Stepwise mutation of a minibinder against a fungal proteasome chaperone domain protein

The target is a 20S proteasome chaperone domain-containing protein from Metarhizium rileyi.

Target sequence: MATGNEALNFSIPLPHSLNTRIYIRLNTQAKAIVLSLTTSTQDELAALKPMGSFVYALPNRFDDKQPLSTTLFSVESSVEFTTRLAKLLARRVKLPVYVTNSMSFADAGMGGTVEEEMMALRNIVEVAVAKLKAAGAGALAVNGESSNI

Starting minibinder: SIRESLDVEAVDEDGRIKVYVDVRIAPEDPSEREKALRAAERIKRTLERGARRAVRRMRRQGIPADLYFVIRKPGGGRWIFRFSTDEPVDVYR

Here is the predicted structure of the unmutated complex.
Amino acid sequence: MATGNEALNFSIPLPHSLNTRIYIRLNTQAKAIVLSLTTSTQDELAALKPMGSFVYALPNRFDDKQPLSTTLFSVESSVEFTTRLAKLLARRVKLPVYVTNSMSFADAGMGGTVEEEMMALRNIVEVAVAKLKAAGAGALAVNGESSNI
Amino acid sequence: SIRESLDVEAVDEDGRIKVYVDVRIAPEDPSEREKALRAAERIKRTLERGARRAVRRMRRQGIPADLYFVIRKPGGGRWIFRFSTDEPVDVYR
Repeated sequence: MATGNEALNFSIPLPHSLNTRIYIRLNTQAKAIVLSLTTSTQDELAALKPMGSFVYALPNRFDDKQPLSTTLFSVESSVEFTTRLAKLLARRVKLPVYVTNSMSFADAGMGGTVEEEMMALRNIVEVAVAKLKAAGAGALAVNGESSNI
Repeated sequence: SIRESLDVEAVDEDGRIKVYVDVRIAPEDPSEREKALRAAERIKRTLERGARRAVRRMRRQGIPADLYFVIRKPGGGRWIFRFSTDEPVDVYR
């Protein structure tokens, strides 16, 4: 059920982590996407998290395969991941995208292999696109699905 | 040992994208207040530069937008600044 422009809060597992999840806030108002990500365990969810990288990405109307990005704030450990995420999402939804990312891949002691980072990137993009389709945002069409239960 | 948070919201008001950025910076220990203030000043300058580039790009793409920043300083008080696609972009030094 699409609810329009209200923020969605949800979580997905951090790859290969027992207790740490990626907590996601997804907002689509003003025909722009705001995505905020952090990692946490349930016990630490109320704790204040460090500020992460803040990246703006925009669909490129002259070449839709090469989104544009601008870094507003850079944290060395996360700026490349954040930029890649913002650009992929902007390409998929054809809207301006703002991403703030304070995730840590070492937060629960599971390490942060390249494979784990790429898996997280794919998972985040797919769940965000699915949520945006359900909300009718951007170039993504939402096919009505009746909720039977 | 400095706690920082950044929250972003975007709304459509009168055909314009309005982006509100709320930043809070606090030391974990009172003895680090001066360090936290220096970090807050660095964050402000970085965000100002990034915001100017973002607004310039939005203007070139024909997207009317405003970016509003509130930076809540250690010890109280705040900086408030705004960047708009309708205004000339100045380089502050």

All structures and effects on binding described here are computed, and none has been tested by experiment.

The first mutant combines D12E, M58L and A65V. The binder's D12, on strand 1, rests against target A30, its helix residue M58 lies on target Y56 and Y98, and A65 on strand 3 has no stable contact. This variant is predicted to bind much worse. E12 keeps A30 and V65 grazes Y98, but L58 reaches only Y56. Leucine may be too short to span both tyrosines, though the mutations are not tested separately.

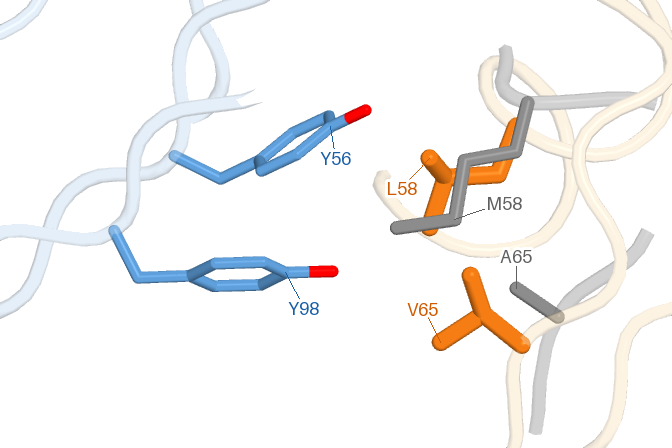
M58L and A65V beside target Y56 and Y98, with old side chains gray, new ones orange and target residues blue. Each close-up shows one of several predicted models, with close polar atoms joined by dashes; some don't hold up in repeat predictions, and the text doesn't count them.

With the starting design still the current lead, I43Y, T46V and L67Y come next. In the binder's helix, I43 contacts target M51 and F73, and T46 also meets F73, while L67 on strand 3 brushes target Y98. The computed call is worse binding. Y43 and V46 keep the same partners and Y67 hydrogen-bonds to Y98, but binder V11 and I17 lose target Q29 and A32. A new hydrogen bond may not pay for packing lost elsewhere.

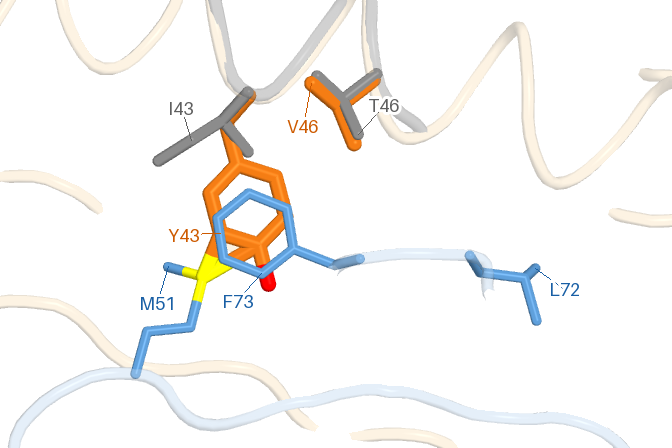
I43Y and T46V with target M51, L72 and F73.

Another mutant carries V19A, R60Q and Q61L. Binder V19, on strand 2, sits against target Y98. Near the helix end, R60 skims target R61, and Q61 touches target L58 and makes a backbone hydrogen bond to target R61. This mutant should bind less avidly than the current lead. A19 and L61 retain Y98 and L58, but Q60 has no stable partner and the hydrogen bond disappears. That loss or the smaller side chain at 19 could be responsible.

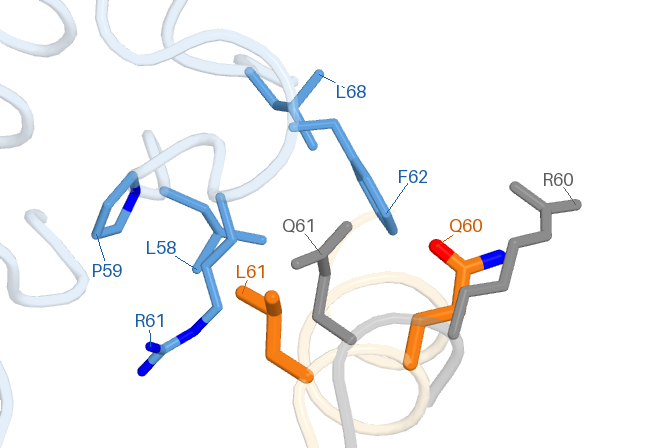
Q61L and R60Q with target L58, P59, R61, F62 and L68.

L6Q, D12L and V19S alter the binder's first two strands. L6 nestles among target M51, F54 and T100, D12 meets A30, and V19 meets Y98. The predicted verdict is greatly reduced binding. Q6 gives up F54 while hydrogen-bonding to the backbone of target G52, L12 adds target K31, and S19 hydrogen-bonds to Y98. Polar groups at 6 and 19 are plausibly poor substitutes for hydrophobic packing.

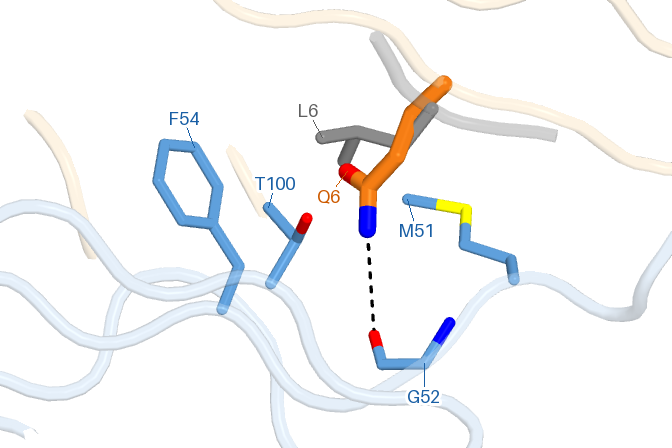
L6Q with target M51, G52, F54 and T100.

Q61R is tried alone, replacing the helix glutamine that contacts target L58 and R61. For this variant, the modeled interface is weaker. The new arginine keeps L58 and hydrogen-bonds to the backbone of target P59, but it lies close to the target's own R61. Repulsion between the positive charges is a likely cause.

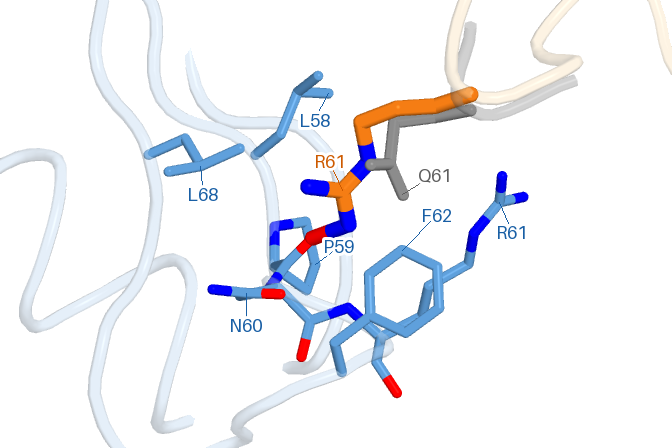
Q61R with target L58, P59, N60, R61 and F62.

The next combination is R3K, A51V and L67M. Binder R3, on strand 1, leans on target L48, while A51 in the helix and L67 on strand 3 only graze target L72 and Y98, respectively. The prediction calls this one worse. K3 keeps L48, V51 sits more firmly on L72, and M67 lightly touches L72 and Y98. These contacts do not explain the decline.

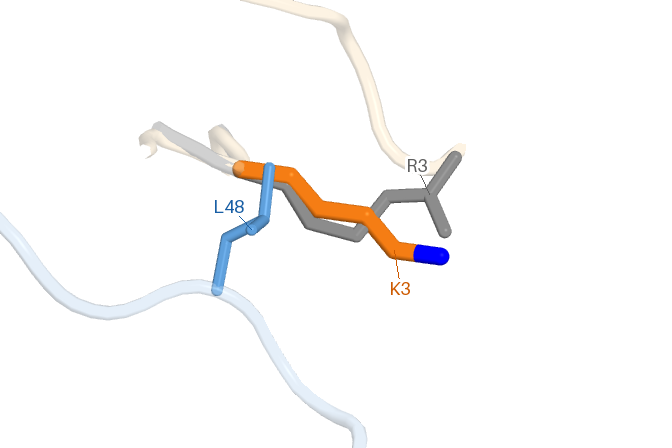
R3K beside target L48, with the old binder superimposed on the new pose.

A10S, D12N and I43M follow. On strand 1, binder A10 lightly touches target N27, Q29, A30 and V34, and D12 rests on A30. Helix residue I43 contacts target M51 and F73. The mutant should bind far less avidly than the current lead. M43 keeps its partners, but S10 and N12 make only glancing contacts, and binder V11 and I17 lose target Q29 and A32. This end of the binder's sheet seems to loosen.

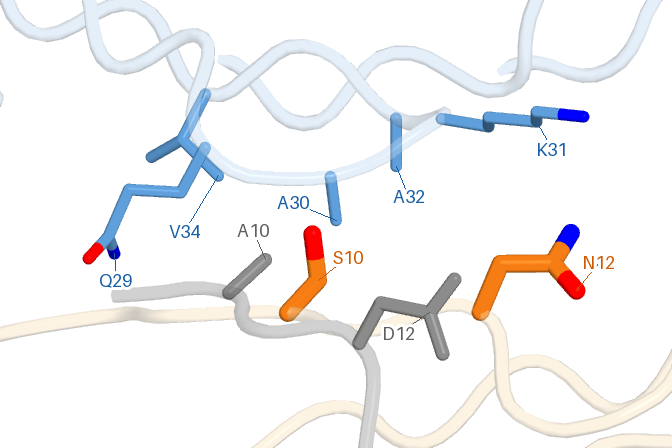
A10S and D12N with target Q29, A30, K31, A32 and V34.

R57I changes a helix arginine that lies against target L68 and hydrogen-bonds to T70 and the backbone of S69. The computed verdict is improved binding. I57 gives up those bonds and fits against target L58, L68 and T70, while binder R53 picks up a hydrogen bond to T70. A compact hydrophobic side chain probably suits this leucine-lined surface better than a long charged one. The mutant becomes the current lead.

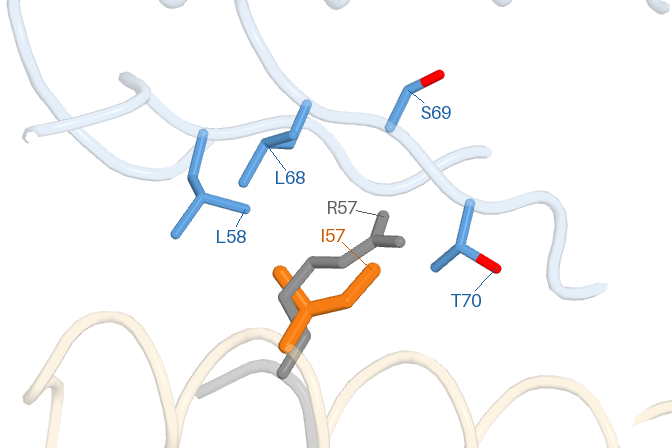
R57I with target L58, L68, S69 and T70.

E4L, V19I and F69Y are added to that lead. Binder E4, on strand 1, contacts target M51, V19 sits on target Y98, and F69 on strand 3 skims target L72. The variant is predicted to bind much worse. L4 adds target F73, I19 keeps Y98 and Y69 grazes F54 and L72, but binder L47 loses its contact with L72. The substitutions may disturb how the helix seats, although none can be singled out.

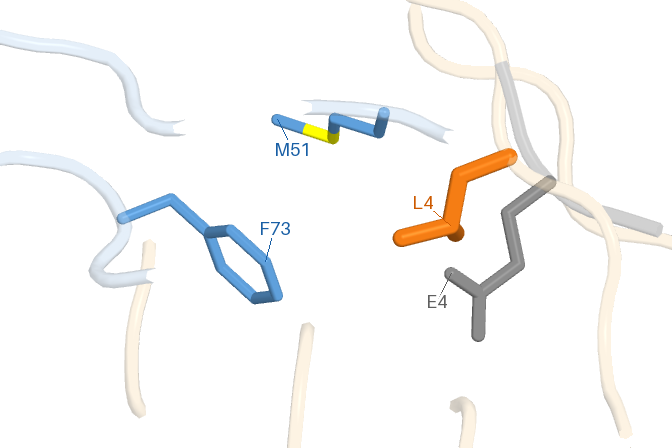
E4L with target M51 and F73.

S5T, A10L and D12E all fall on the binder's strand 1. S5 brushes target L48 and M51, A10 brushes Q29, A30 and V34, and D12 rests on A30. The computed call is better binding. L10 settles against target Q29, A32, I33 and V34, and its backbone hydrogen-bonds to target N5. T5 meets target K49, while E12 makes only light contacts. Binder L6 gains a backbone hydrogen bond with K49 and D7 a salt bridge with target R25, although L6 loses F54 and I57 loses L68.

Leucine filling a largely nonpolar patch is an attractive explanation, but the credit belongs to the set. D12E also appeared in the first mutant, so it is no guarantee of a gain. All three mutations join R57I in the current lead.

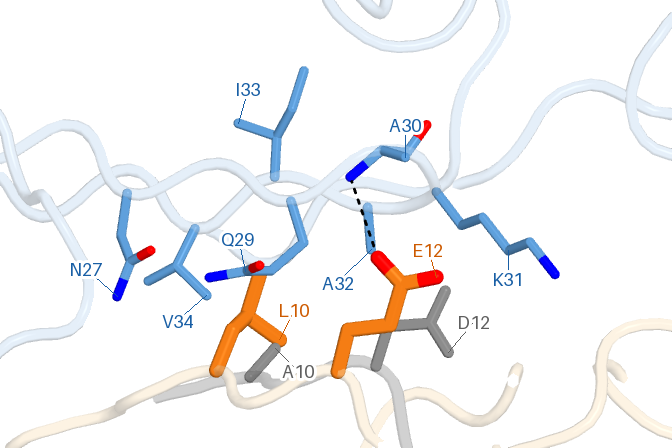
A10L and D12E with target Q29, A30, K31, A32, I33 and V34.

The following mutant makes L10K, R53A and L67G. Binder L10 covers the patch around target V34, helix residue R53 hydrogen-bonds to target T70 and the backbone of T71, and L67 skims target Y98. This mutant should bind far less avidly than the current lead. It yields no reliable bound structure, so its contacts are unknown. A charge on a nonpolar patch, lost hydrogen bonds and a strand-destabilizing glycine could each contribute.

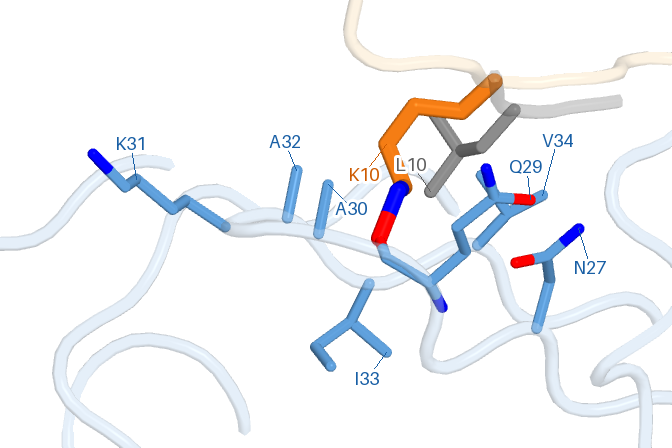
L10K with target Q29, A32, I33 and V34.

L47E is a single mutation in the binder's helix, where leucine presses against target L72. The predicted verdict is sharply reduced binding, and the binder cannot be placed on the target with confidence. Burying a carboxylate against a leucine is probably costly, and it may also upset the binder's own fold.

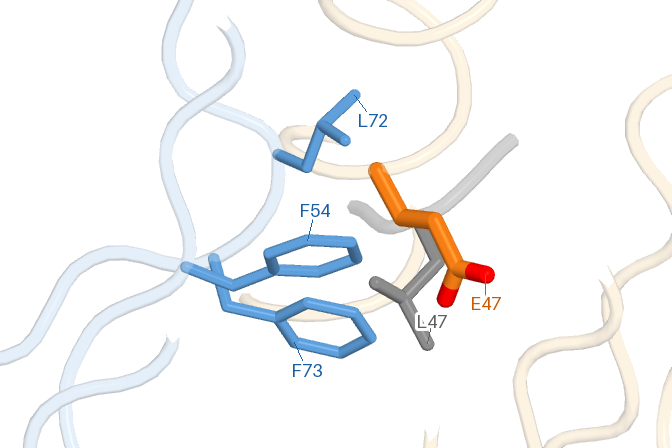
L47E with target F54, L72 and F73.

I17T replaces a strand 2 isoleucine that contacts target K31 and A32. For this variant, predicted binding is about the same. T17 only grazes those residues, and contacts shift elsewhere: binder L6 regains target F54 and L10 reaches Y98, while some links to target K49 and R25 disappear. Close packing at 17 appears dispensable. The current lead keeps its isoleucine.

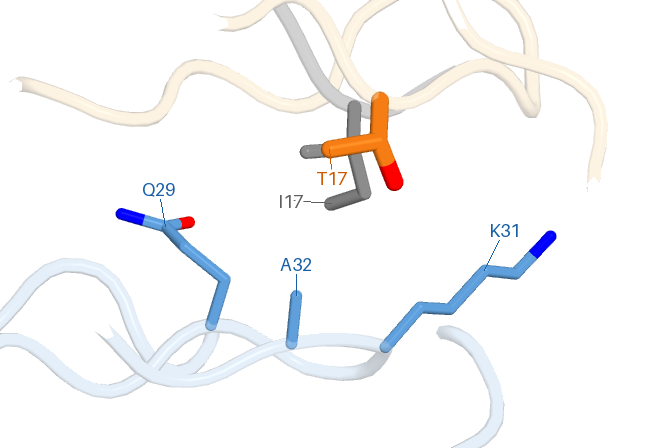
I17T with target Q29, K31 and A32.

L10D, V23Q and A51Y are tried together. Binder L10 sits on target Q29, A32, I33 and V34, while V23 on strand 2 skims target M51 and helix residue A51 skims target L72. The computed call is much worse binding, with no dependable bound structure. As with L10K, a charge at 10 may be unwelcome, but a polar residue at 23 or a bulky one at 51 could matter as much.

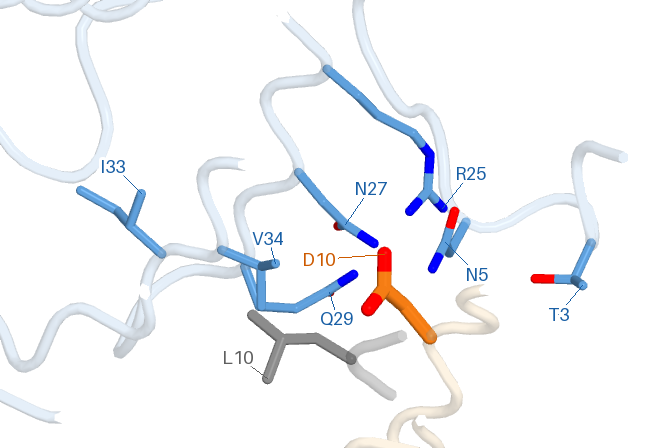
L10D with target N5, R25, N27, Q29, I33 and V34, the variant superimposed on the earlier design's pose.

L6F changes the strand 1 leucine that contacts target M51 and T100 and shares a backbone hydrogen bond with K49. The mutant should bind far less avidly than the current lead. F6 keeps M51 and T100 and adds F54, yet the backbone bond is lost. Binder T5 and D7 also let go of K49, breaking a salt bridge. The larger ring probably pushes the strand out of position.

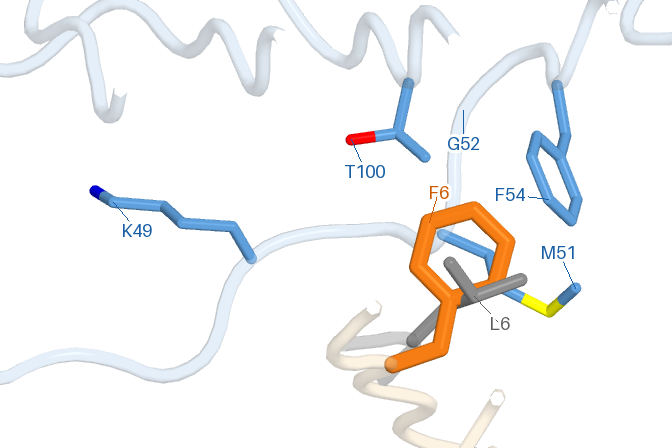
L6F with target K49, M51, G52, F54 and T100.

The best design overall carries S5T, A10L, D12E and R57I. It is predicted to bind far better than the starting design, with a confidently modeled interface.

Final minibinder: SIRETLDVELVEEDGRIKVYVDVRIAPEDPSEREKALRAAERIKRTLERGARRAVRIMRRQGIPADLYFVIRKPGGGRWIFRFSTDEPVDVYR

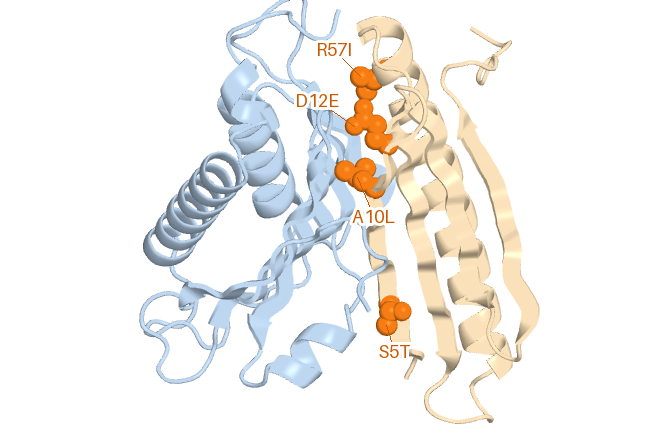
The final complex, with the target pale blue, the binder pale orange and side chains that differ from the start as orange spheres.

Against this target, the predictions favor a binder whose first strand makes backbone hydrogen bonds with target K49 and M51 and offers acidic residues at 7 and 9 to target R25, with D7 also pairing with K49. That strand does best with leucine at 6, valine at 8 against target V34 and F54, and leucine at 10 on the patch from Q29 to V34, though the evidence at 10 comes from combined mutations. On strand 2, valines at 19 and 21 cover target Y98 and F54, while position 17 tolerates threonine.

Along the helix, the favored design places hydrophobic side chains at 43 on target M51 and F73, at 47 on L72, at 57 on L58 and T70, and at 58 across Y56 and Y98. Binder R53 hydrogen-bonds to target T70 and T71, and neutral Q61 to target N60 and R61. The clearest things to avoid are phenylalanine at 6, glutamate at 47 and arginine at 61. Charges at 10 and replacements for V19 are also suspect, although they were only tried alongside other mutations.